The target was a pentapeptide repeat-containing protein from Ceratodon purpureus.

Target sequence: MCNFSNDMTNLKGKTLSSALMSDAKFDGADMTAVIMSKAYAVGASFKGTIFRNAVVDRVAFDKSDMRGVQFISTVLISGSTFEGANLEGASFEEALIGYVDIQKLCRNATLPEESRIDLACKP

Starting nanobody, numbered sequentially along its chain: QVQLQESGGGLVQAGGSLRLSCAASGSISTIPMNTWYRQAPGKQREWVATMSYKGRADYASSVEGRFTLSRDNAKNTVYLQMNSLKPEDTAVYYCNLLDLRGDYWGQGTQVTVSS

Here is the predicted structure of the unmutated complex.
Amino acid sequence: MCNFSNDMTNLKGKTLSSALMSDAKFDGADMTAVIMSKAYAVGASFKGTIFRNAVVDRVAFDKSDMRGVQFISTVLISGSTFEGANLEGASFEEALIGYVDIQKLCRNATLPEESRIDLACKP
Amino acid sequence: QVQLQESGGGLVQAGGSLRLSCAASGSISTIPMNTWYRQAPGKQREWVATMSYKGRADYASSVEGRFTLSRDNAKNTVYLQMNSLKPEDTAVYYCNLLDLRGDYWGQGTQVTVSS
């Protein structure tokens, strides 16, 4: 496996609230139990990143590369934005997301069908 | 208002066990997340373990296999079972509750592990 990122491979339990992460690369990072409320991650890369049990509310993910991202049991995804984000292969298993945020997420054309089912997107 | 009370701390010899409790009281909704942190003197606060509203638990690598989270929903209490304790586990342990209405903290309970 080629290593295309050495930046932040194990961030389990870290607090990154209000962090400025624009254009940063977190591909393959383990962000289990990370707290990143209010982070600004526009244009960042989270390919294959694991957000299990993470708190990801009020985060700007706009224009980010999130292919294969895993939001597993992610709590309080509220106020987060994904405009222009690439969500191909993204998983939202057991994610806790508010109704309004679900509606916005469901409008992202890259959201995979399995995730549309998990989020109960309307046809 | 939610109030958290940690208990179960104390002095124990290395290799021993303790069970910490974090009891929530007051007006609480469905609890979305419970987290334990610890802070040793002169060190930064360190994440220990988190349990989501679905009961999925995750642990810091330094404690995985030795510590176990559990929850008693009838008592609004989360437990941290700490086995095979090491002197490096000595710290004040803090319970955190993330509820939809707020972020609540207990006062902490001291755990001291003697060699």

Every structure and outcome described here was predicted by computation, and none was checked by experiment.

## Ser52Leu

The first mutant replaced Ser52 in the binder's CDR2, which only grazed the target's Asn53 and Ser73, with leucine. The predicted effect was strongly negative, and the starting design remained the template, the best design so far and the basis for the next swap. The mutant could not be placed on the target with confidence. A bulky hydrocarbon side chain probably fitted poorly beside these polar residues.

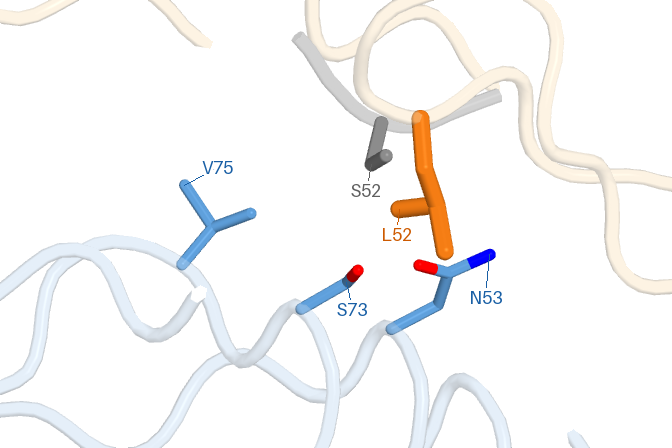
Ser52Leu laid onto the template's pose near target Asn53, Ser73 and Val75, with the old side chain in gray, the new one in orange and target residues in blue. Throughout, dashed lines are the polar contacts of just the one model drawn; the discussion ignores those that don't recur across predictions.

## Pro32Tyr

Pro32 in CDR1 had no consistent contact with the target and was exchanged for tyrosine. The mutant came out ahead in the prediction and became the template. Tyr32 lay against the target's Ile77 and Leu96. Covering this hydrophobic patch may have helped, but so may the removal of proline, whose ring restricts the backbone.

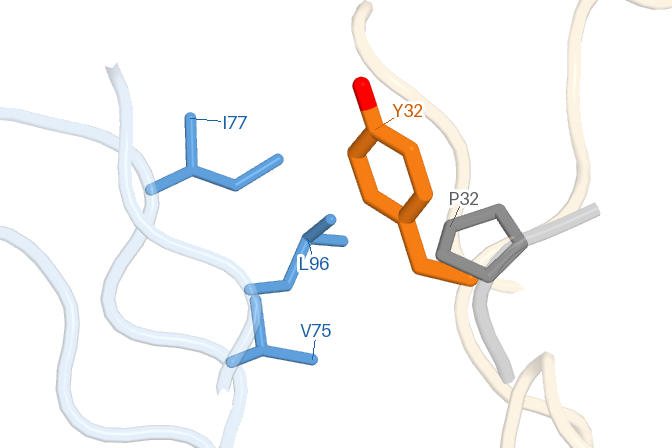
Pro32Tyr with target Val75, Ile77 and Leu96.

## Met33Leu

The neighboring CDR1 residue, Met33, rested against the target's Asn53 in the new template. With leucine in its place, predicted binding was improved, and the swap was kept alongside Tyr32. Leu33 touched both Asn53 and Val75, while the binder's Tyr59 gained a backbone hydrogen bond to target Lys12. The shorter, less flexible leucine plausibly made a snugger hydrophobic fit against the valine.

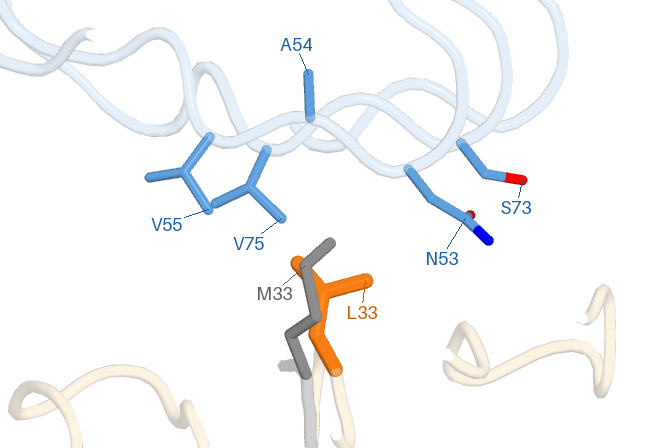
Met33Leu with target Asn53, Ala54, Val55, Ser73 and Val75.

## Thr50Ala

Thr50Ala trimmed a CDR2 side chain that also leaned on target Asn53. This swap was expected to hurt considerably and was discarded. Ala50 hardly reached the target's Ala33 and Asn53, and its neighbors rearranged. The binder's Ser52 now hydrogen-bonded to Asn53, Leu33 moved from Asn53 and Val75 to Val55, and Leu98 lost Val75. Threonine's bulk seemed to hold the surrounding side chains in register.

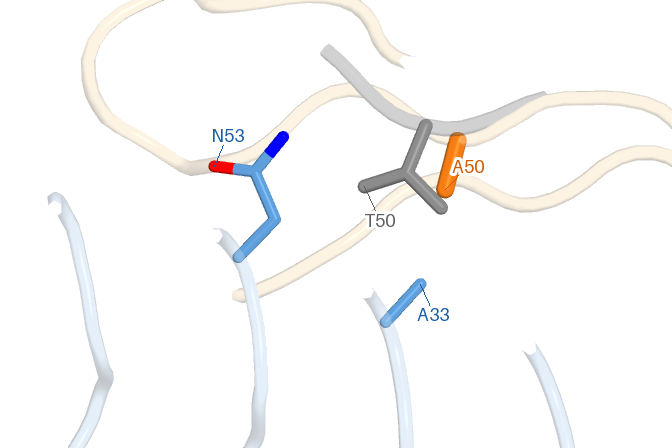
Thr50Ala with target Ala33 and Asn53.

## Ser52Ile

Binder Ser52, still in light contact with the target's Asn53 and Ser73, was next changed to isoleucine. The mutant fell far behind in the prediction and was dropped. As with leucine, no reliable binding arrangement emerged. Moving the branch point closer to the backbone offered no rescue, suggesting that this polar spot disfavored large nonpolar groups of either shape.

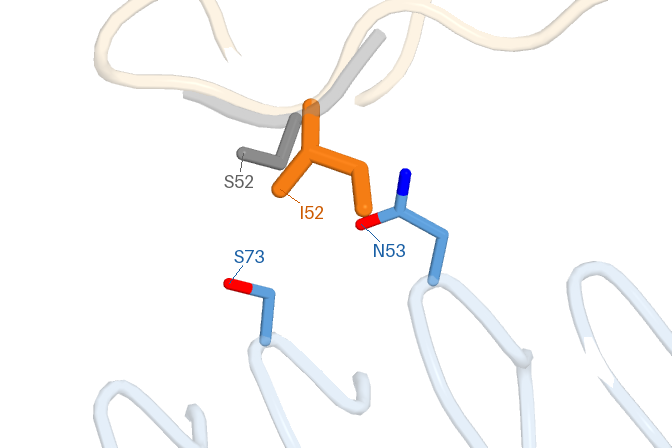
Ser52Ile laid onto the template's pose near target Asn53 and Ser73.

## Asp99Ser

Asp99Ser removed a negative charge from a CDR3 position that had no lasting contact with the target. Predicted binding was essentially unchanged, so the template stood. Ser99 also stayed clear of the target. The binder's Tyr53 lost its hydrogen bond to the backbone of target Glu94, with no evident cost. Neither that bond nor the charge at position 99 appeared essential.

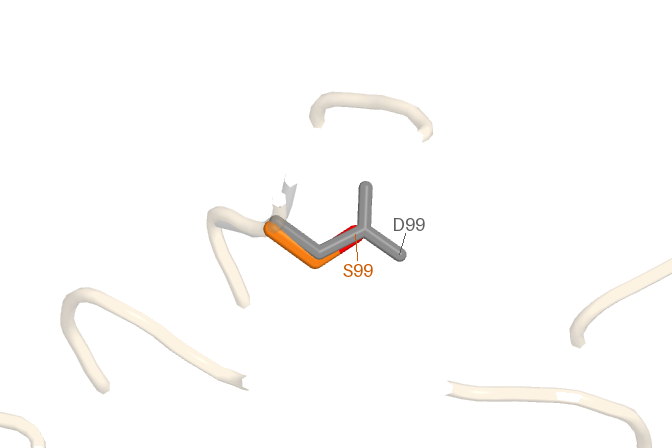
Asp99Ser, with no target residue close enough to be drawn.

## Asp58Glu

Asp58 in CDR2 formed a salt bridge with the target's Arg52, hydrogen-bonded to Asn53 and touched Thr32. Lengthening it to glutamate had a roughly neutral predicted effect, and aspartate was retained. Glu58 lay against the same target residues without the salt bridge or hydrogen bond, and the binder's Arg56 no longer rested on Arg52. A negative charge near the target's arginine may have been enough, even without exact pairing.

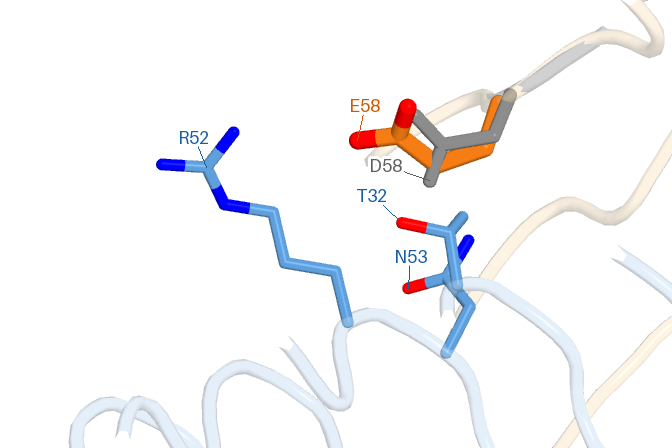
Asp58Glu with target Thr32, Arg52 and Asn53.

## Ala57Asp

Ala57Asp placed a carboxylate on a CDR2 residue that merely brushed the target's Arg52 and Asn53. The mutant came out about level in the prediction and was not adopted. Asp57 made a backbone hydrogen bond to Arg52 but no salt bridge. Being next in sequence to a useful acid was apparently not enough to give the new charge a partner.

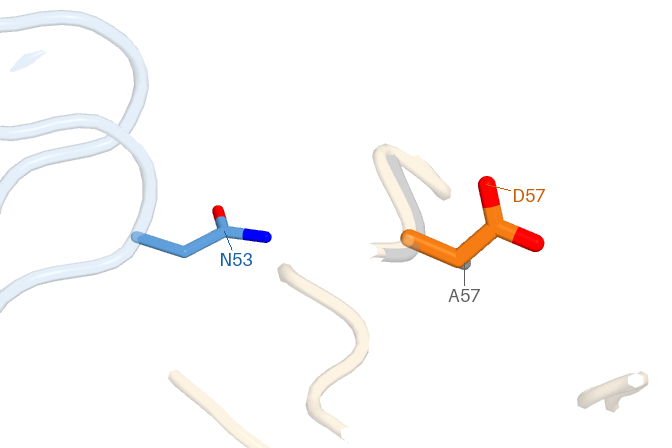
Ala57Asp with target Asn53.

## Tyr32Ala

In the template, the binder's Tyr32 now covered target Val75, Ile77 and Leu96. It was cut back to alanine. By the score, the mutant was neither superior nor inferior, and tyrosine stayed. Ala32 only skimmed Val75 and Leu96, but the binder's Leu100 picked up Ile77, perhaps compensating. The ring was thus dispensable, which hinted that the earlier gain owed something to losing proline.

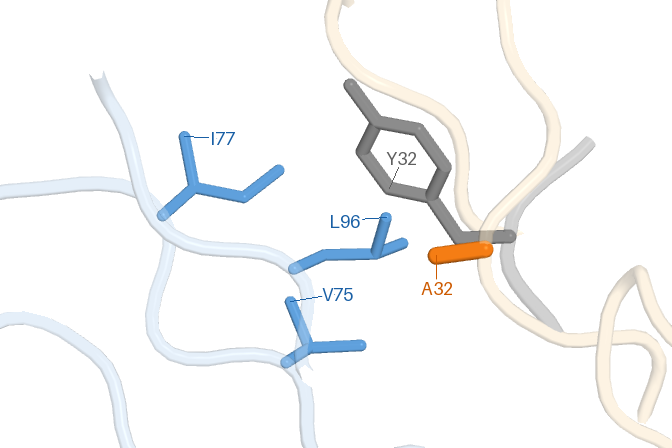
Tyr32Ala with target Val75, Ile77 and Leu96.

## Arg56Val

Arg56 in CDR2 formed salt bridges with the target's Glu93 and Glu94, a hydrogen bond to Ser73 and a backbone hydrogen bond to Asn53. It also lay along Ile72 and Arg52, despite the latter's like charge. When it was swapped for valine, predicted binding was sharply reduced, and the mutant was set aside. Only the backbone bond survived. Valine evidently lacked the reach, charge and hydrogen-bond donors that let arginine span this stretch of the target.

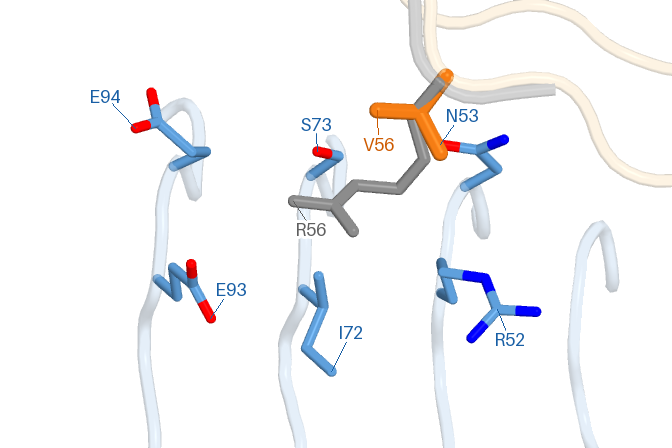
Arg56Val with target Arg52, Asn53, Ile72, Ser73, Glu93 and Glu94.

## Tyr32Lys

Tyr32Lys put a positive charge where the binder's ring had met target Val75, Ile77 and Leu96. The predicted effect was heavily negative, leaving the template as it was. Lys32 found no stable contact. The binder's Ile31 and Leu100 moved onto Leu96, while the hydrogen bonds from Arg56 to target Ser73 and from Tyr59 to target Lys12 disappeared. Since alanine had been tolerated, the likely problem was a charge beside a hydrophobic patch, more than the missing ring.

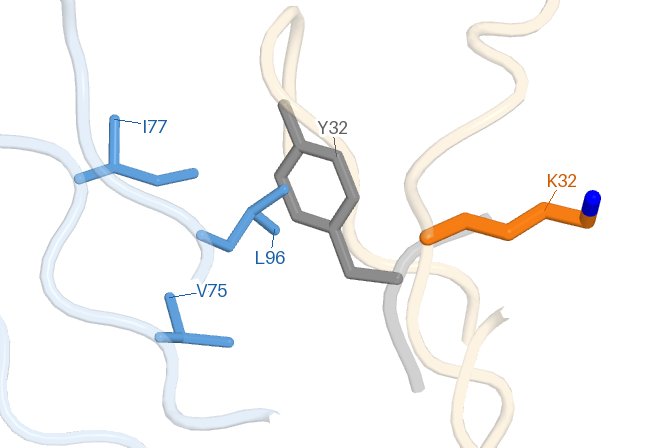
Tyr32Lys with target Val75, Ile77 and Leu96.

## Leu98Phe

Leu98 in CDR3 sat against the target's Val55 and Val75 and was enlarged to phenylalanine. The mutant came out behind in the prediction and was not carried forward. Phe98 kept both valines and reached Ile77, but the binder's Tyr32 lost Ile77. The hydrogen bonds from binder Tyr53 and Tyr59 to target Glu94 and Lys12 also vanished. The ring may have crowded its neighbors, gaining contact at their expense.

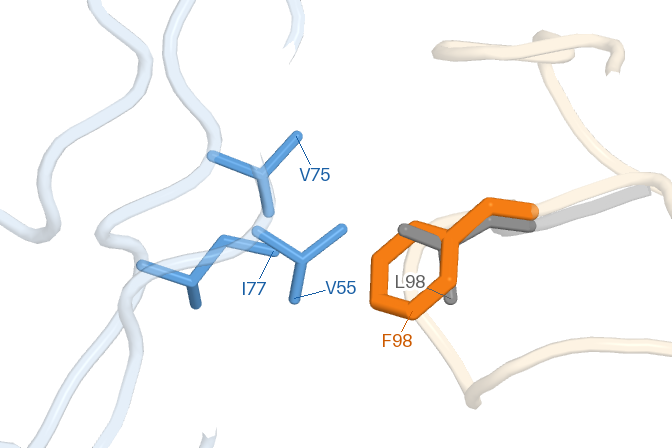
Leu98Phe with target Val55, Val75 and Ile77.

## Leu33Tyr

The binder's Leu33, nestled against target Asn53 and Val75, was changed to tyrosine. The swap was expected to hurt badly, and leucine remained. The modelling gave no trustworthy placement for this mutant. A site that had accommodated methionine and preferred leucine probably had too little room for a rigid ring with a polar tip.

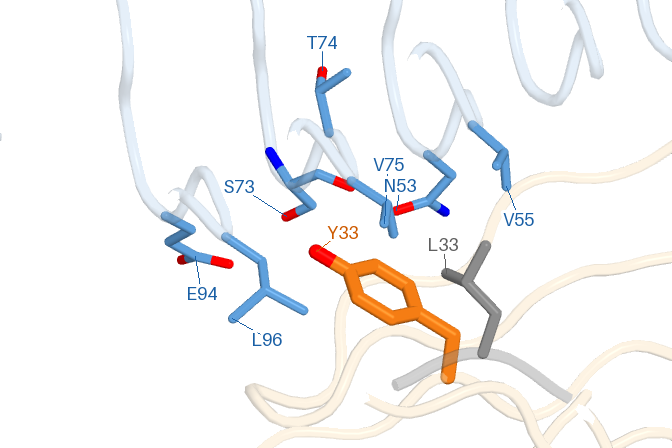
Leu33Tyr with target Asn53, Val55, Ser73, Thr74, Val75, Glu94 and Leu96.

## Ser52Asn

Ser52Asn offered an amide to the target's Asn53 and Ser73, which the binder's serine scarcely touched. Predicted binding was about the same, and the template kept serine. Asn52 hydrogen-bonded to both residues and pressed against Asn53. In a possible trade-off, binder Thr50 lost its contact with Asn53, and Arg56 drew away from target Arg52 and Ile72. Asparagine is close to leucine in size, so its acceptance suggested that polarity mattered here.

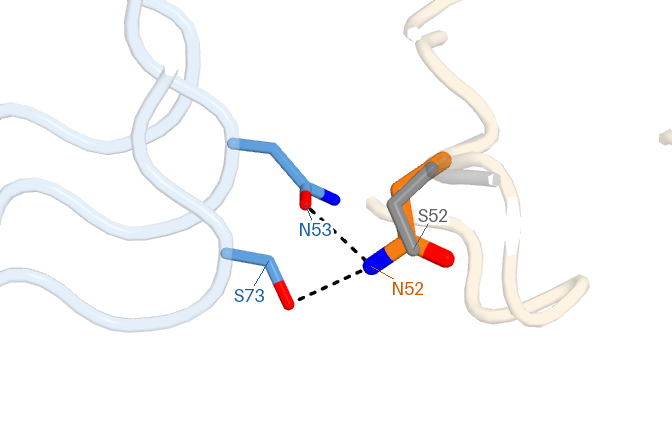
Ser52Asn with target Asn53 and Ser73.

## Asp58Gln

Binder Asp58, salt-bridged to target Arg52 and in contact with Thr32 and Asn53, was replaced by neutral glutamine. This mutant was far inferior by the score and was rejected. Its position on the target could not be predicted with confidence. Glutamine has nearly the shape of the tolerated glutamate, so the comparison pointed to negative charge as the feature needed opposite Arg52.

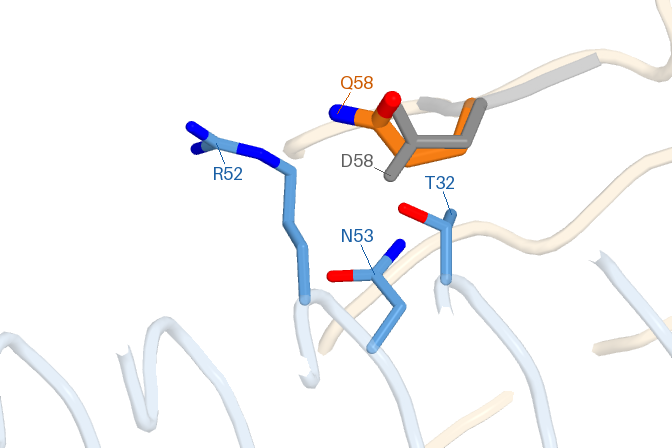
Asp58Gln with target Thr32, Arg52 and Asn53.

## Leu98Ala

Leu98Ala shortened the CDR3 side chain that lay on the target's Val55 and Val75. Predicted binding was greatly reduced, and the template was left alone. Ala98 made only glancing contact with Val55 and Leu76. The binder's Tyr32 also lost target Val75 and Ile77, and Thr50 lost Asn53. Leucine appeared to be the right size for this hydrophobic site, with too little bulk costing more than too much.

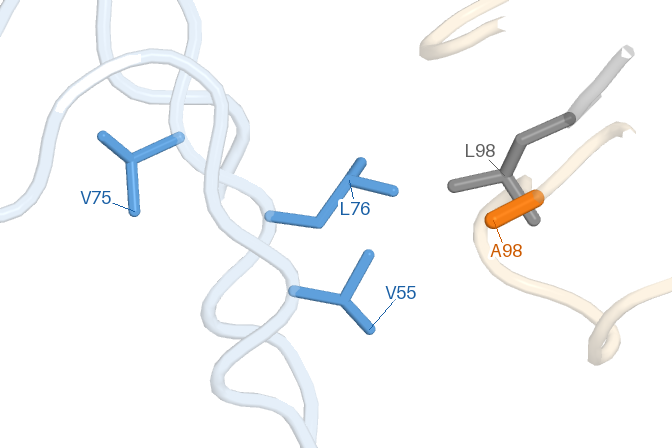
Leu98Ala with target Val55, Val75 and Leu76.

## Ile31Arg

Ile31 in CDR1, which did not regularly touch the target, was exchanged for arginine. The predicted effect was positive, and the mutant became the template. Arg31 lay against target Leu96 without forming a salt bridge. The binder's Leu98 gained Ile77 and Leu100 gained Leu96, while Tyr32 let go of Val75, Ile77 and Leu96. Arginine's hydrocarbon stem may have covered Leu96 with its charge left in water, although the reshuffled contacts did not establish why the swap helped.

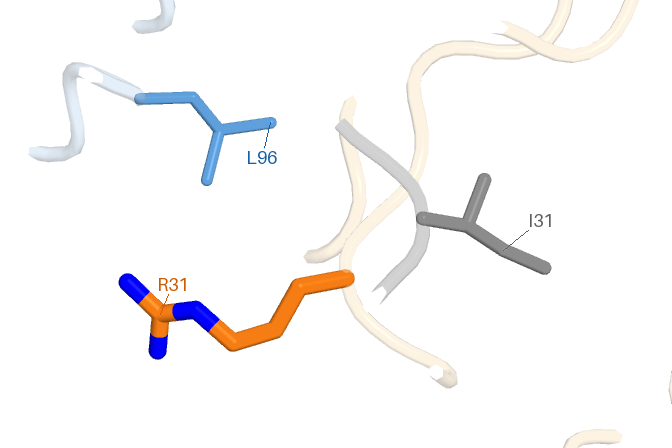
Ile31Arg near target Leu96, with the earlier binder laid onto the new pose.

## What the predictions favored

The best design combined Ile31Arg, Pro32Tyr and Met33Leu, all in CDR1. It came out far ahead of the starting nanobody in the prediction, with a confidently modelled interface.

Final sequence: QVQLQESGGGLVQAGGSLRLSCAASGSISTRYLNTWYRQAPGKQREWVATMSYKGRADYASSVEGRFTLSRDNAKNTVYLQMNSLKPEDTAVYYCNLLDLRGDYWGQGTQVTVSS

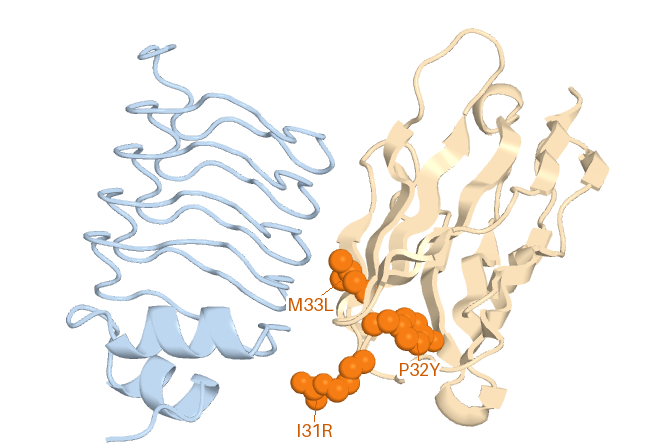
The whole final complex, with the target in pale blue, the binder in pale orange and the side chains that differ from the start as orange spheres.

On the polar part of the site, the predictions favored complementary charges: arginine at binder position 56, reaching the target's Glu93 and Glu94, and an acid at 58, facing Arg52. Near target Asn53, they favored threonine over alanine at 50, and a compact polar residue, serine or asparagine, at 52.

On the hydrophobic part, they favored leucines at binder positions 33 and 98, against target Val75 and, for 98, Val55 and Ile77 as well. Arginine was preferred to isoleucine at 31, and either tyrosine or alanine served at 32. Binder Trp47 lay on target Lys12, Gly13 and Ala33, Tyr53 and Lys54 on Glu94, and Leu100 on Leu96 and Ile97, but these positions were never varied. Positions 57 and 99 were indifferent to the swaps tried.

The things to avoid, by these predictions, were loss of the charged side chains at binder positions 56 and 58, bulky nonpolar residues at 52, aromatic rings at 33 and 98, lysine at 32, and truncation to alanine at 50 or 98.